Q: An arginine sits on a strand of the target, a single-stranded DNA-binding protein, with a lysine, a leucine and an acidic loop sharing the site. The binder is a 64-residue minibinder.

Target: MSGLKTIRLELGRTKDNPEGNPRCGYEFTAPLTADGHLDAAGFKANKAACRVVRFWEGEKTEQGALRHLGPDRWVFSYAPGTEDDEPAFKFEKHRFVVGEYVSITEHDGITRPFNVTAIK

Starting binder: SSSSLIELFEALLKSGISELPLREYIEYMDAEDLEYVLSAMRRKGYSEENVRKFREVYIKIKSQ

Predicted structure:
């Protein structure tokens, strides 16, 4: 079986969180290439295992799935009937490497930085 | 952001232009992804006719 990774993302610095916030972020399972990019072929082979948990201080924890909906369109989706929980991020130029940052455009339309804090 | 595929479909439908630009998105989708997108269209207020047309485009592209 392919070696799926579990990636933890924690909110970095924003105007509303000048020090970042380790209690806000995402943890998801996905296959990564040797260079740390999402592996589209590995994803296609392991889609059901590629789950996401959104944890956000003061809000309910939500669970969902990683979806690949275009060449550089990766989306976190949540249970059916969840109207505003379709955060998207662009995969271009982003690597998942501990200590580096990725950007996620959340359902409110705001792009926020997240630190990759763990890959297991 | 999260709805760019649905917005592209709506723009193509209104303009009457070919659905070919949707191919590069639909190629990554499986049938379960289709049902997710159709459900999202309904939540956003798209008519059942729009939903049916998207499904038809999906089927057409997957048959190629």
């Amino acid at each position: 079986m392919s070696g799926l990774k579990t990636i933890r993302l924690e909110l970095g610095r924003t105007k509303d969180n000048p020090e970042g916030n380790p209690r806000c972020g995402y943890e998801f399972t996905a296959p990564l290439t040797a260079d740390g990019h999402l592996d589209a072929a590995g994803f296609k082979a392991n889609k059901a295992a590629c789950r996401v948990v959104r944890f956000w201080e003061g809000e309910k924890t939500e669970q969902g799935a990683l979806r690949h909906l275009g060449p550089d369109r990766w989306v976190f989706s949540y249970a059916p009937g969840t109207e505003d929980d379709e955060p998207a991020f662009k995969f271009e130029k982003h690597r998942f490497v501990v200590g580096e940052y990725v950007s996620i455009t959340e359902h409110d339309g705001i792009t926020r930085p997240f630190n990759v804090t763990a890959i297991k | 952001s999260s709805s760019s595929l649905i917005e592209l479909f709506e723009a193509l439908l209104k303009s009457g232009i070919s659905e070919l630009p949707l191919r590069e998105y639909i190629e990554y989708m499986d049938a379960e992804d289709l049902e997710y997108v159709l459900s999202a269209m309904r939540r956003k207020g798209y008519s059942e006719e729009n939903v049916r047309k998207f499904r038809e485009v999906y089927i057409k592209i997957k048959s190629q």

What kind of evidence is there?

A: Every structure and binding change here is a computational prediction, not an observation. Mutations are in the binder, and the partners named belong to the target. Each mutant is compared with its parent, the best design so far.

Q: What about aspartate 30 to proline with aspartate 33 to arginine?

A: Both aspartates pair with the target's Lys47, and Asp33 also meets Arg67 and Leu69. The mutant is a far poorer predicted binder, with no reliable placement. Putting a positive charge beside two others probably hurts.

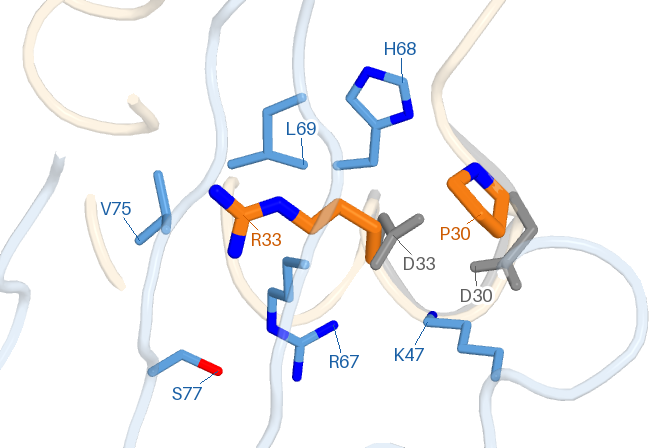
Aspartate 30 to proline and aspartate 33 to arginine, overlaid on the parent's pose near Lys47 and Arg67, with old side chains gray, new ones orange and target residues blue. Here and below, any dashes link polar atoms that lie close in one sampled model; some don't hold up in repeat predictions, and the text doesn't count them.

Q: Serine 3 to methionine, serine 4 to aspartate and glutamate 32 to aspartate?

A: Ser3 has no steady partner, Ser4 grazes Arg73, and Glu32 pairs with Lys47 and Arg67. This comes out ahead in the prediction and becomes the parent. Asp32 keeps only Arg67 and Met3 stays free, but Asp4 forms salt bridges with Arg73 and Lys90, which may explain the gain.

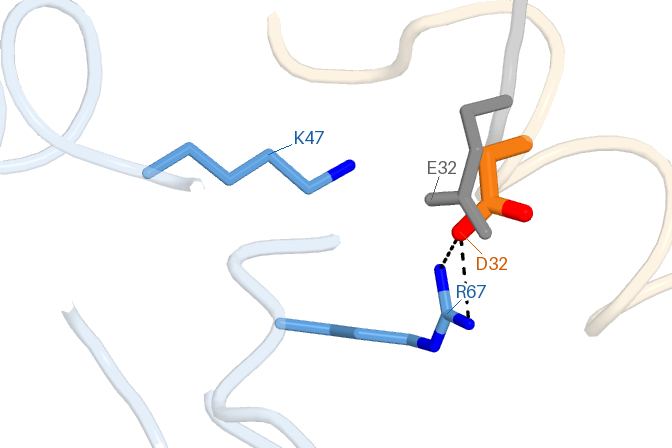
Glutamate 32 to aspartate, with the target's Lys47 and Arg67.

Q: Tyrosine 28 to tryptophan and tyrosine 36 to proline?

A: Tyr28 rests on His68, Gly70 and Pro71. Tyr36 covers Arg67, Leu69, Ser77 and Glu86, hydrogen-bonding to the last. The mutant is far inferior by the score, its pose uncertain. Proline removes a broad contact and probably disrupts the binder's third helix.

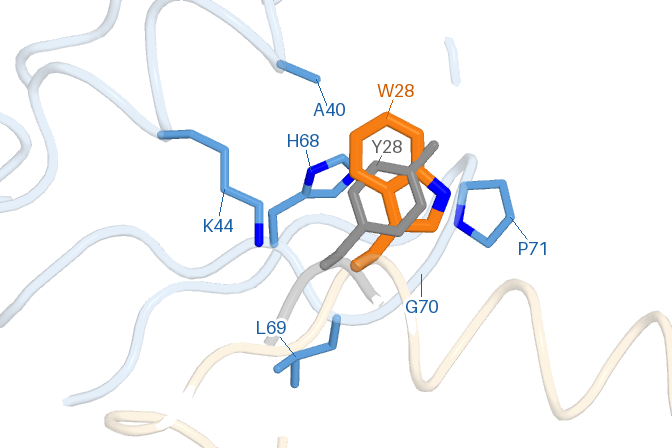
Tyrosine 28 to tryptophan, near His68, Gly70 and Pro71.

Q: Aspartate 32 to glutamine and arginine 43 to glutamine?

A: These form salt bridges with Arg67 and Glu86, respectively. The pair falls far behind in the prediction, without a dependable pose. Glutamine can hydrogen-bond, but the lost charges likely matter.

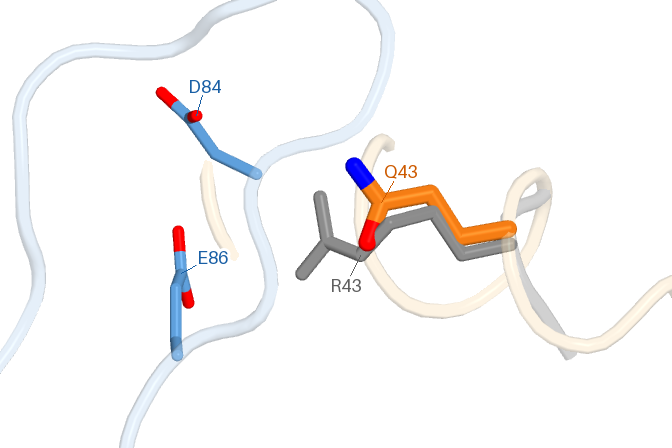
Arginine 43 to glutamine, overlaid on the parent's pose near Asp84 and Glu86.

Q: Leucine 20 to glutamate and isoleucine 59 to leucine?

A: Neither steadily touches the target. The score is about level, and the parent stays. Both positions remain off the interface, though the binder's Asp4 and Met29 stop packing on Arg73 and Leu69.

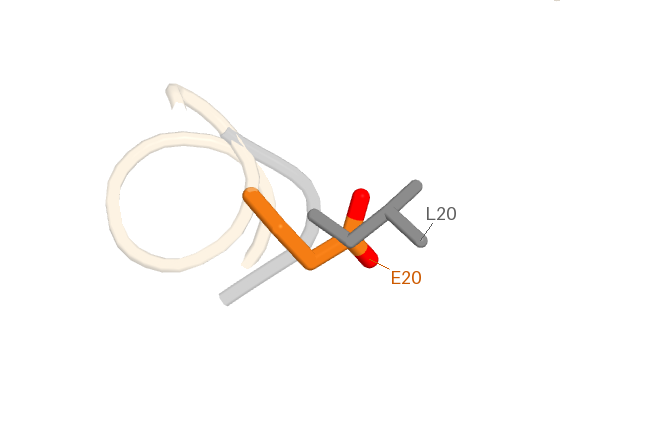
Leucine 20 to glutamate, with no target residue close enough to draw.

Q: Aspartate 32 to leucine and aspartate 33 to tyrosine?

A: Both pair with Arg67, and Asp33 also with Lys47. This is a much poorer predicted binder, and no convincing pose emerges. Neutral side chains presumably leave those target charges unmatched.

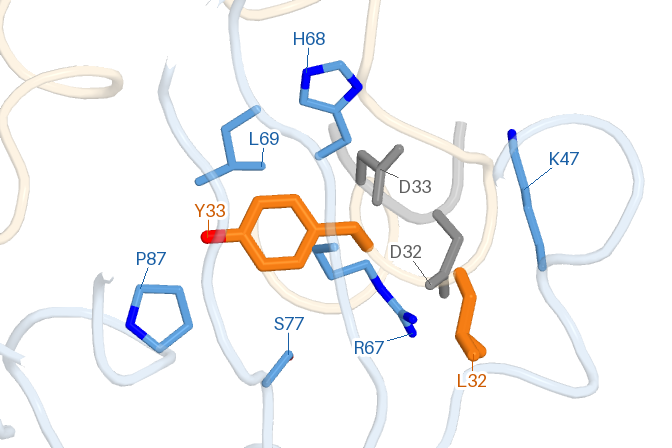
Aspartate 32 to leucine and aspartate 33 to tyrosine, near Lys47 and Arg67.

Q: Tyrosine 28 to serine, again with aspartate 33 to tyrosine?

A: Tyr28 lies against His68, Gly70 and Pro71, while Asp33 holds two salt bridges. The mutant comes out far behind in the prediction and cannot be placed reliably. Losing either the ring or the charge could be responsible.

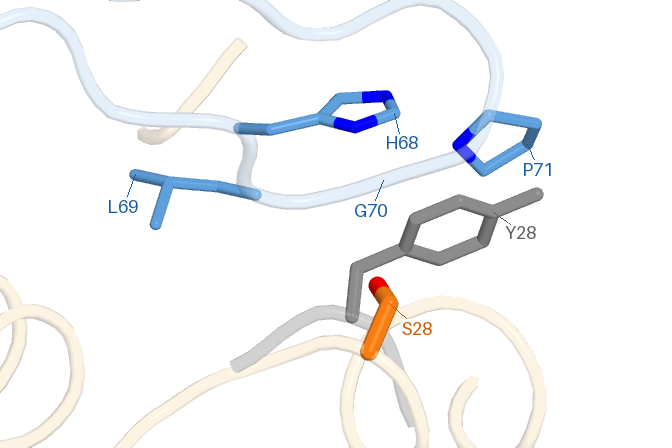
Tyrosine 28 to serine, overlaid on the parent's pose near His68, Gly70 and Pro71.

Q: Serine 2 to asparagine and lysine 60 to arginine?

A: Neither has a steady partner in the parent. Predicted binding is essentially unchanged, so neither is kept. Asn2 brushes Arg73 and Lys90, and the binder's Tyr25 gains Arg73, apparently to little effect.

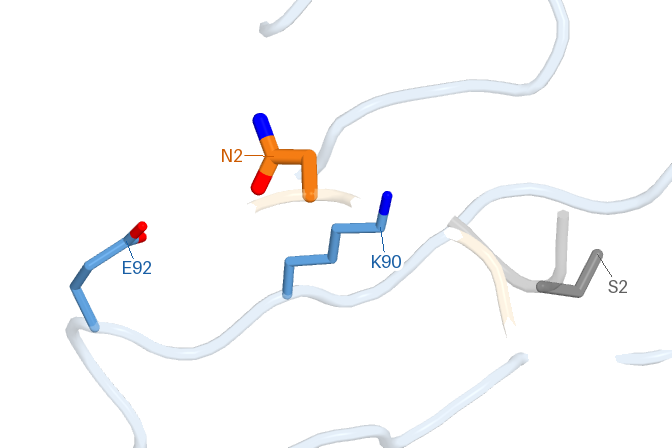
Serine 2 to asparagine, with the parent overlaid on the new pose near Lys90 and Glu92.

Q: Tyrosine 25 to histidine and aspartate 30 to phenylalanine?

A: Tyr25 sits on Gly70 and Pro71, and Asp30 pairs with Lys47. By the score this is far inferior, with no trustworthy pose. Phenylalanine cannot form that salt bridge, and histidine may cover the proline less well.

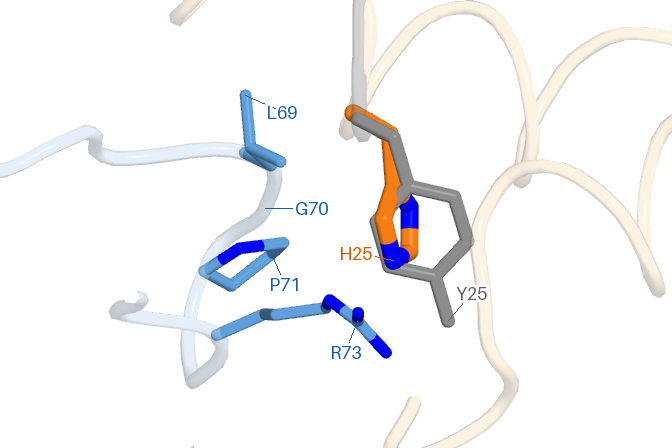
Tyrosine 25 to histidine, near Gly70, Pro71 and Arg73.

Q: Aspartate 4 to serine, glutamate 24 to lysine and tyrosine 36 to histidine?

A: Asp4 pairs with Arg73 and Lys90, Glu24 lies on Pro71, and Tyr36 spans the strands and Glu86. The result is a poorer predicted binder. Ser4 loses the salt bridges, Lys24 only skims Gly70 and Pro71, and His36 keeps just Arg67 and Ser77. New contacts from the binder's Met3 and Tyr25 seem not to compensate.

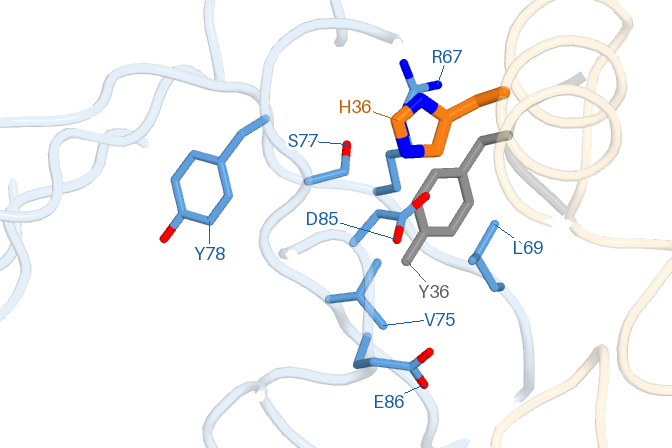
Tyrosine 36 to histidine, with Arg67, Leu69, Ser77 and Glu86.

Q: Methionine 29 to proline and arginine 43 to methionine?

A: Met29 contacts Leu69, and Arg43 pairs with Glu86. The prediction puts this far behind, its placement unresolved. Proline may distort the binder's loop, and methionine offers the target's acidic loop no charge.

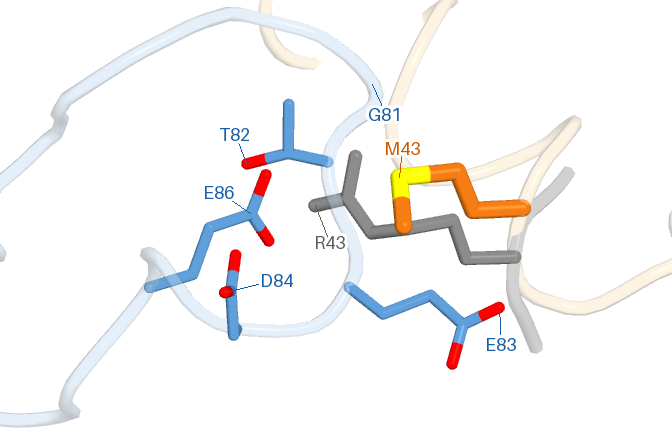
Arginine 43 to methionine, near Thr82, Asp84 and Glu86.

Q: Glutamate 24 to lysine, tyrosine 25 to arginine and tyrosine 28 to phenylalanine?

A: All three rest on Pro71, the tyrosines also on Gly70, and Tyr28 on His68. The mutant is inferior by the score. Phe28 preserves its contacts and Lys24 touches only lightly. Arg25 leaves Pro71 and nears the target's Arg73, suggesting repulsion.

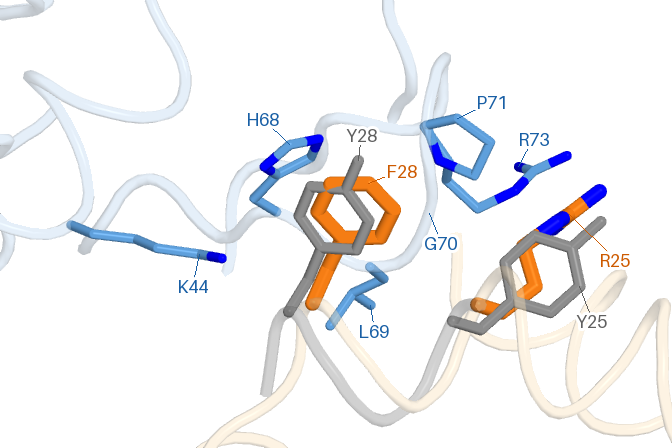
Tyrosine 25 to arginine and tyrosine 28 to phenylalanine, near Gly70, Pro71 and Arg73.

Q: Leucine 5 to isoleucine and proline 21 to lysine?

A: Leu5 grazes Leu69, and Pro21 has no steady partner. This is a better predicted binder and the new parent. Those contacts stay the same, while the binder's Ser2 gains a backbone hydrogen bond with Arg73 and Asp4 loses its salt bridge there. The contacts offer no clear explanation.

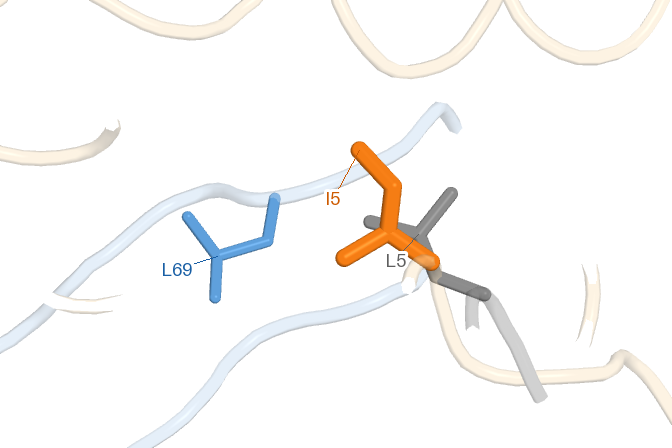
Leucine 5 to isoleucine, beside the target's Leu69.

Q: Leucine 12 to phenylalanine and alanine 40 to isoleucine?

A: Leu12 is off the interface, while Ala40 meets Glu86 through packing and a backbone hydrogen bond. The mutant is superior by the score, and both mutations carry forward. Ile40 keeps only the packing, and Phe12 has no steady partner. Larger side chains might fit more snugly, but neither is tested alone.

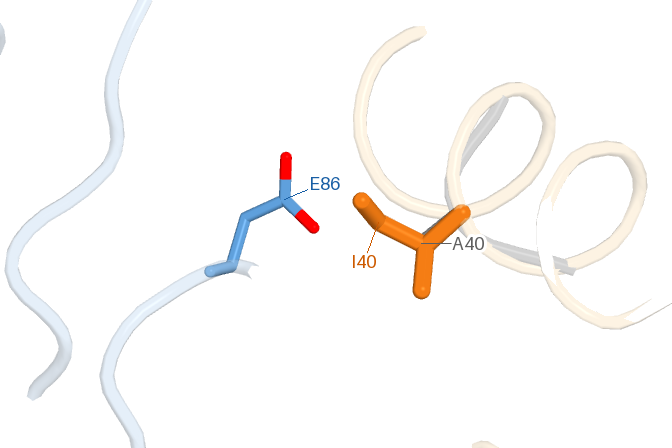
Alanine 40 to isoleucine, beside the target's Glu86.

Q: Glutamate 24 to lysine with tyrosine 36 to leucine?

A: Glu24 now just brushes Pro71, and Tyr36 covers Arg67, Leu69, Ser77 and Glu86. This comes out far behind in the prediction. Lys24 still brushes Pro71, but Leu36 trades Leu69 and Glu86 for Asp85. The binder's Asp32 also loses a salt bridge it had regained with Lys47. The missing ring is a plausible cause, though the lysine may contribute.

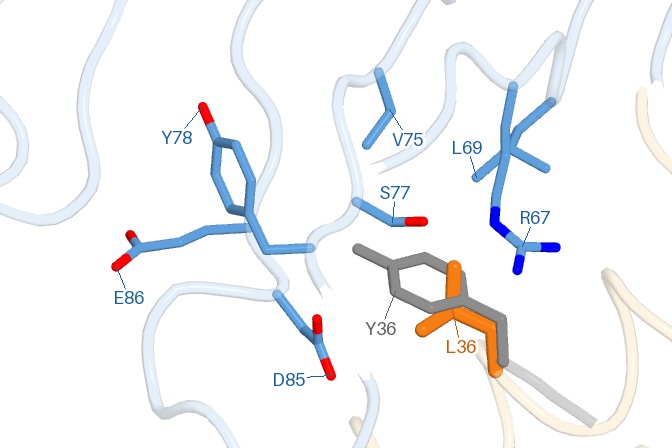
Tyrosine 36 to leucine, with Arg67, Leu69, Asp85 and Glu86.

Q: Serine 2 to asparagine with leucine 38 to arginine?

A: Ser2 lightly touches Arg73, and Leu38 has no steady partner. The mutant ties roughly with the parent by the score and is not kept. Asn2 makes a backbone hydrogen bond with Arg73, apparently adding little, and Arg38 stays free.

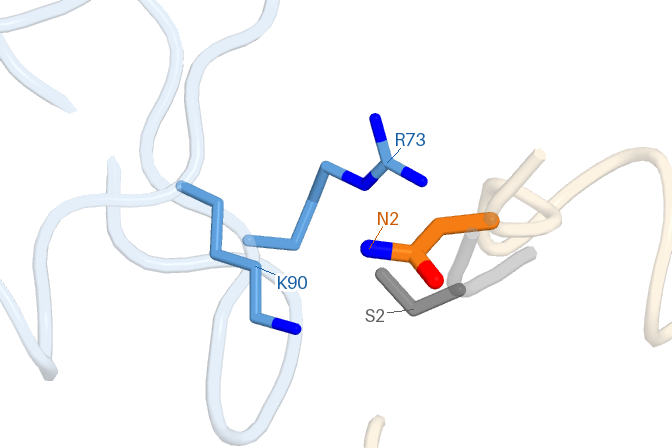
Serine 2 to asparagine, near Arg73 and Lys90.

Q: Glutamate 24 to valine and tyrosine 25 to phenylalanine?

A: Glu24 skims Pro71, and Tyr25 lies on Gly70 and Pro71. The prediction is about even, so the parent stands. Val24 settles against Pro71 and Phe25 keeps both contacts, suggesting the hydroxyl is dispensable.

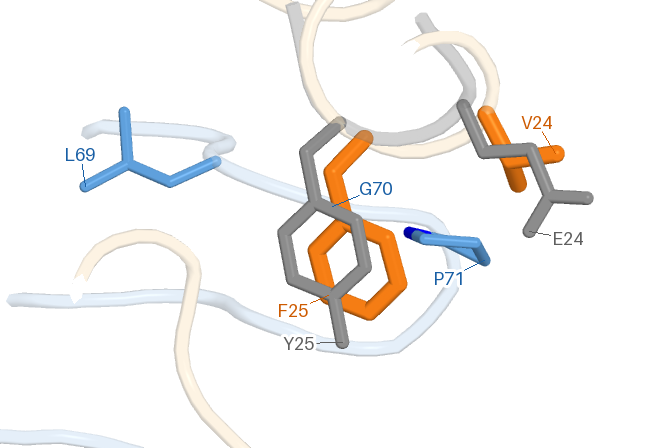
Glutamate 24 to valine and tyrosine 25 to phenylalanine, near Gly70 and Pro71.

Q: Which design is best overall?

A: It is the parent carrying Met3, Asp4, Ile5, Phe12, Lys21, Asp32 and Ile40, a far better predicted binder than the start, with a confidently modelled interface.

Its sequence: SSMDIIELFEAFLKSGISELKLREYIEYMDADDLEYVLSIMRRKGYSEENVRKFREVYIKIKSQ

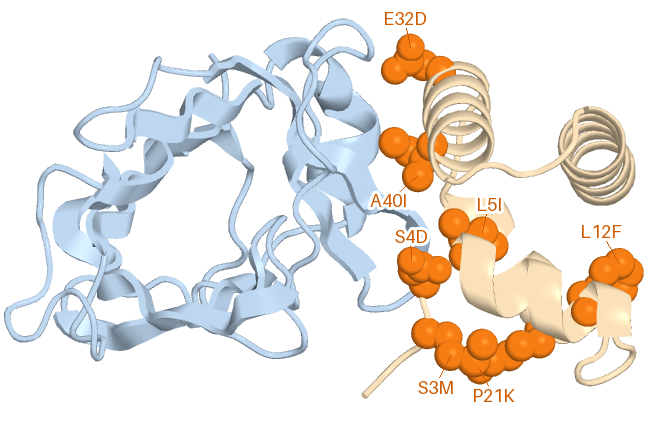
The final complex, with the target pale blue, the binder pale orange and side chains that differ from the start as orange spheres.

Q: What does this target want from a binder?

A: The predictions favor acidic residues at binder positions 30, 32 and 33, facing the target's Lys47 and Arg67, and arginine at 43, facing its acidic loop at Glu86. They favor aromatic rings at 25 and 28 over Gly70 and Pro71, and tyrosine at 36 across Arg67, Leu69, Ser77 and Glu86. Isoleucine suits position 40.

They disfavor neutralizing those charges, replacing the ring at 36 with something smaller, adding proline at the interface, and placing positive charge at 24 or 25. Because mutations come in groups, each position's individual importance remains an inference.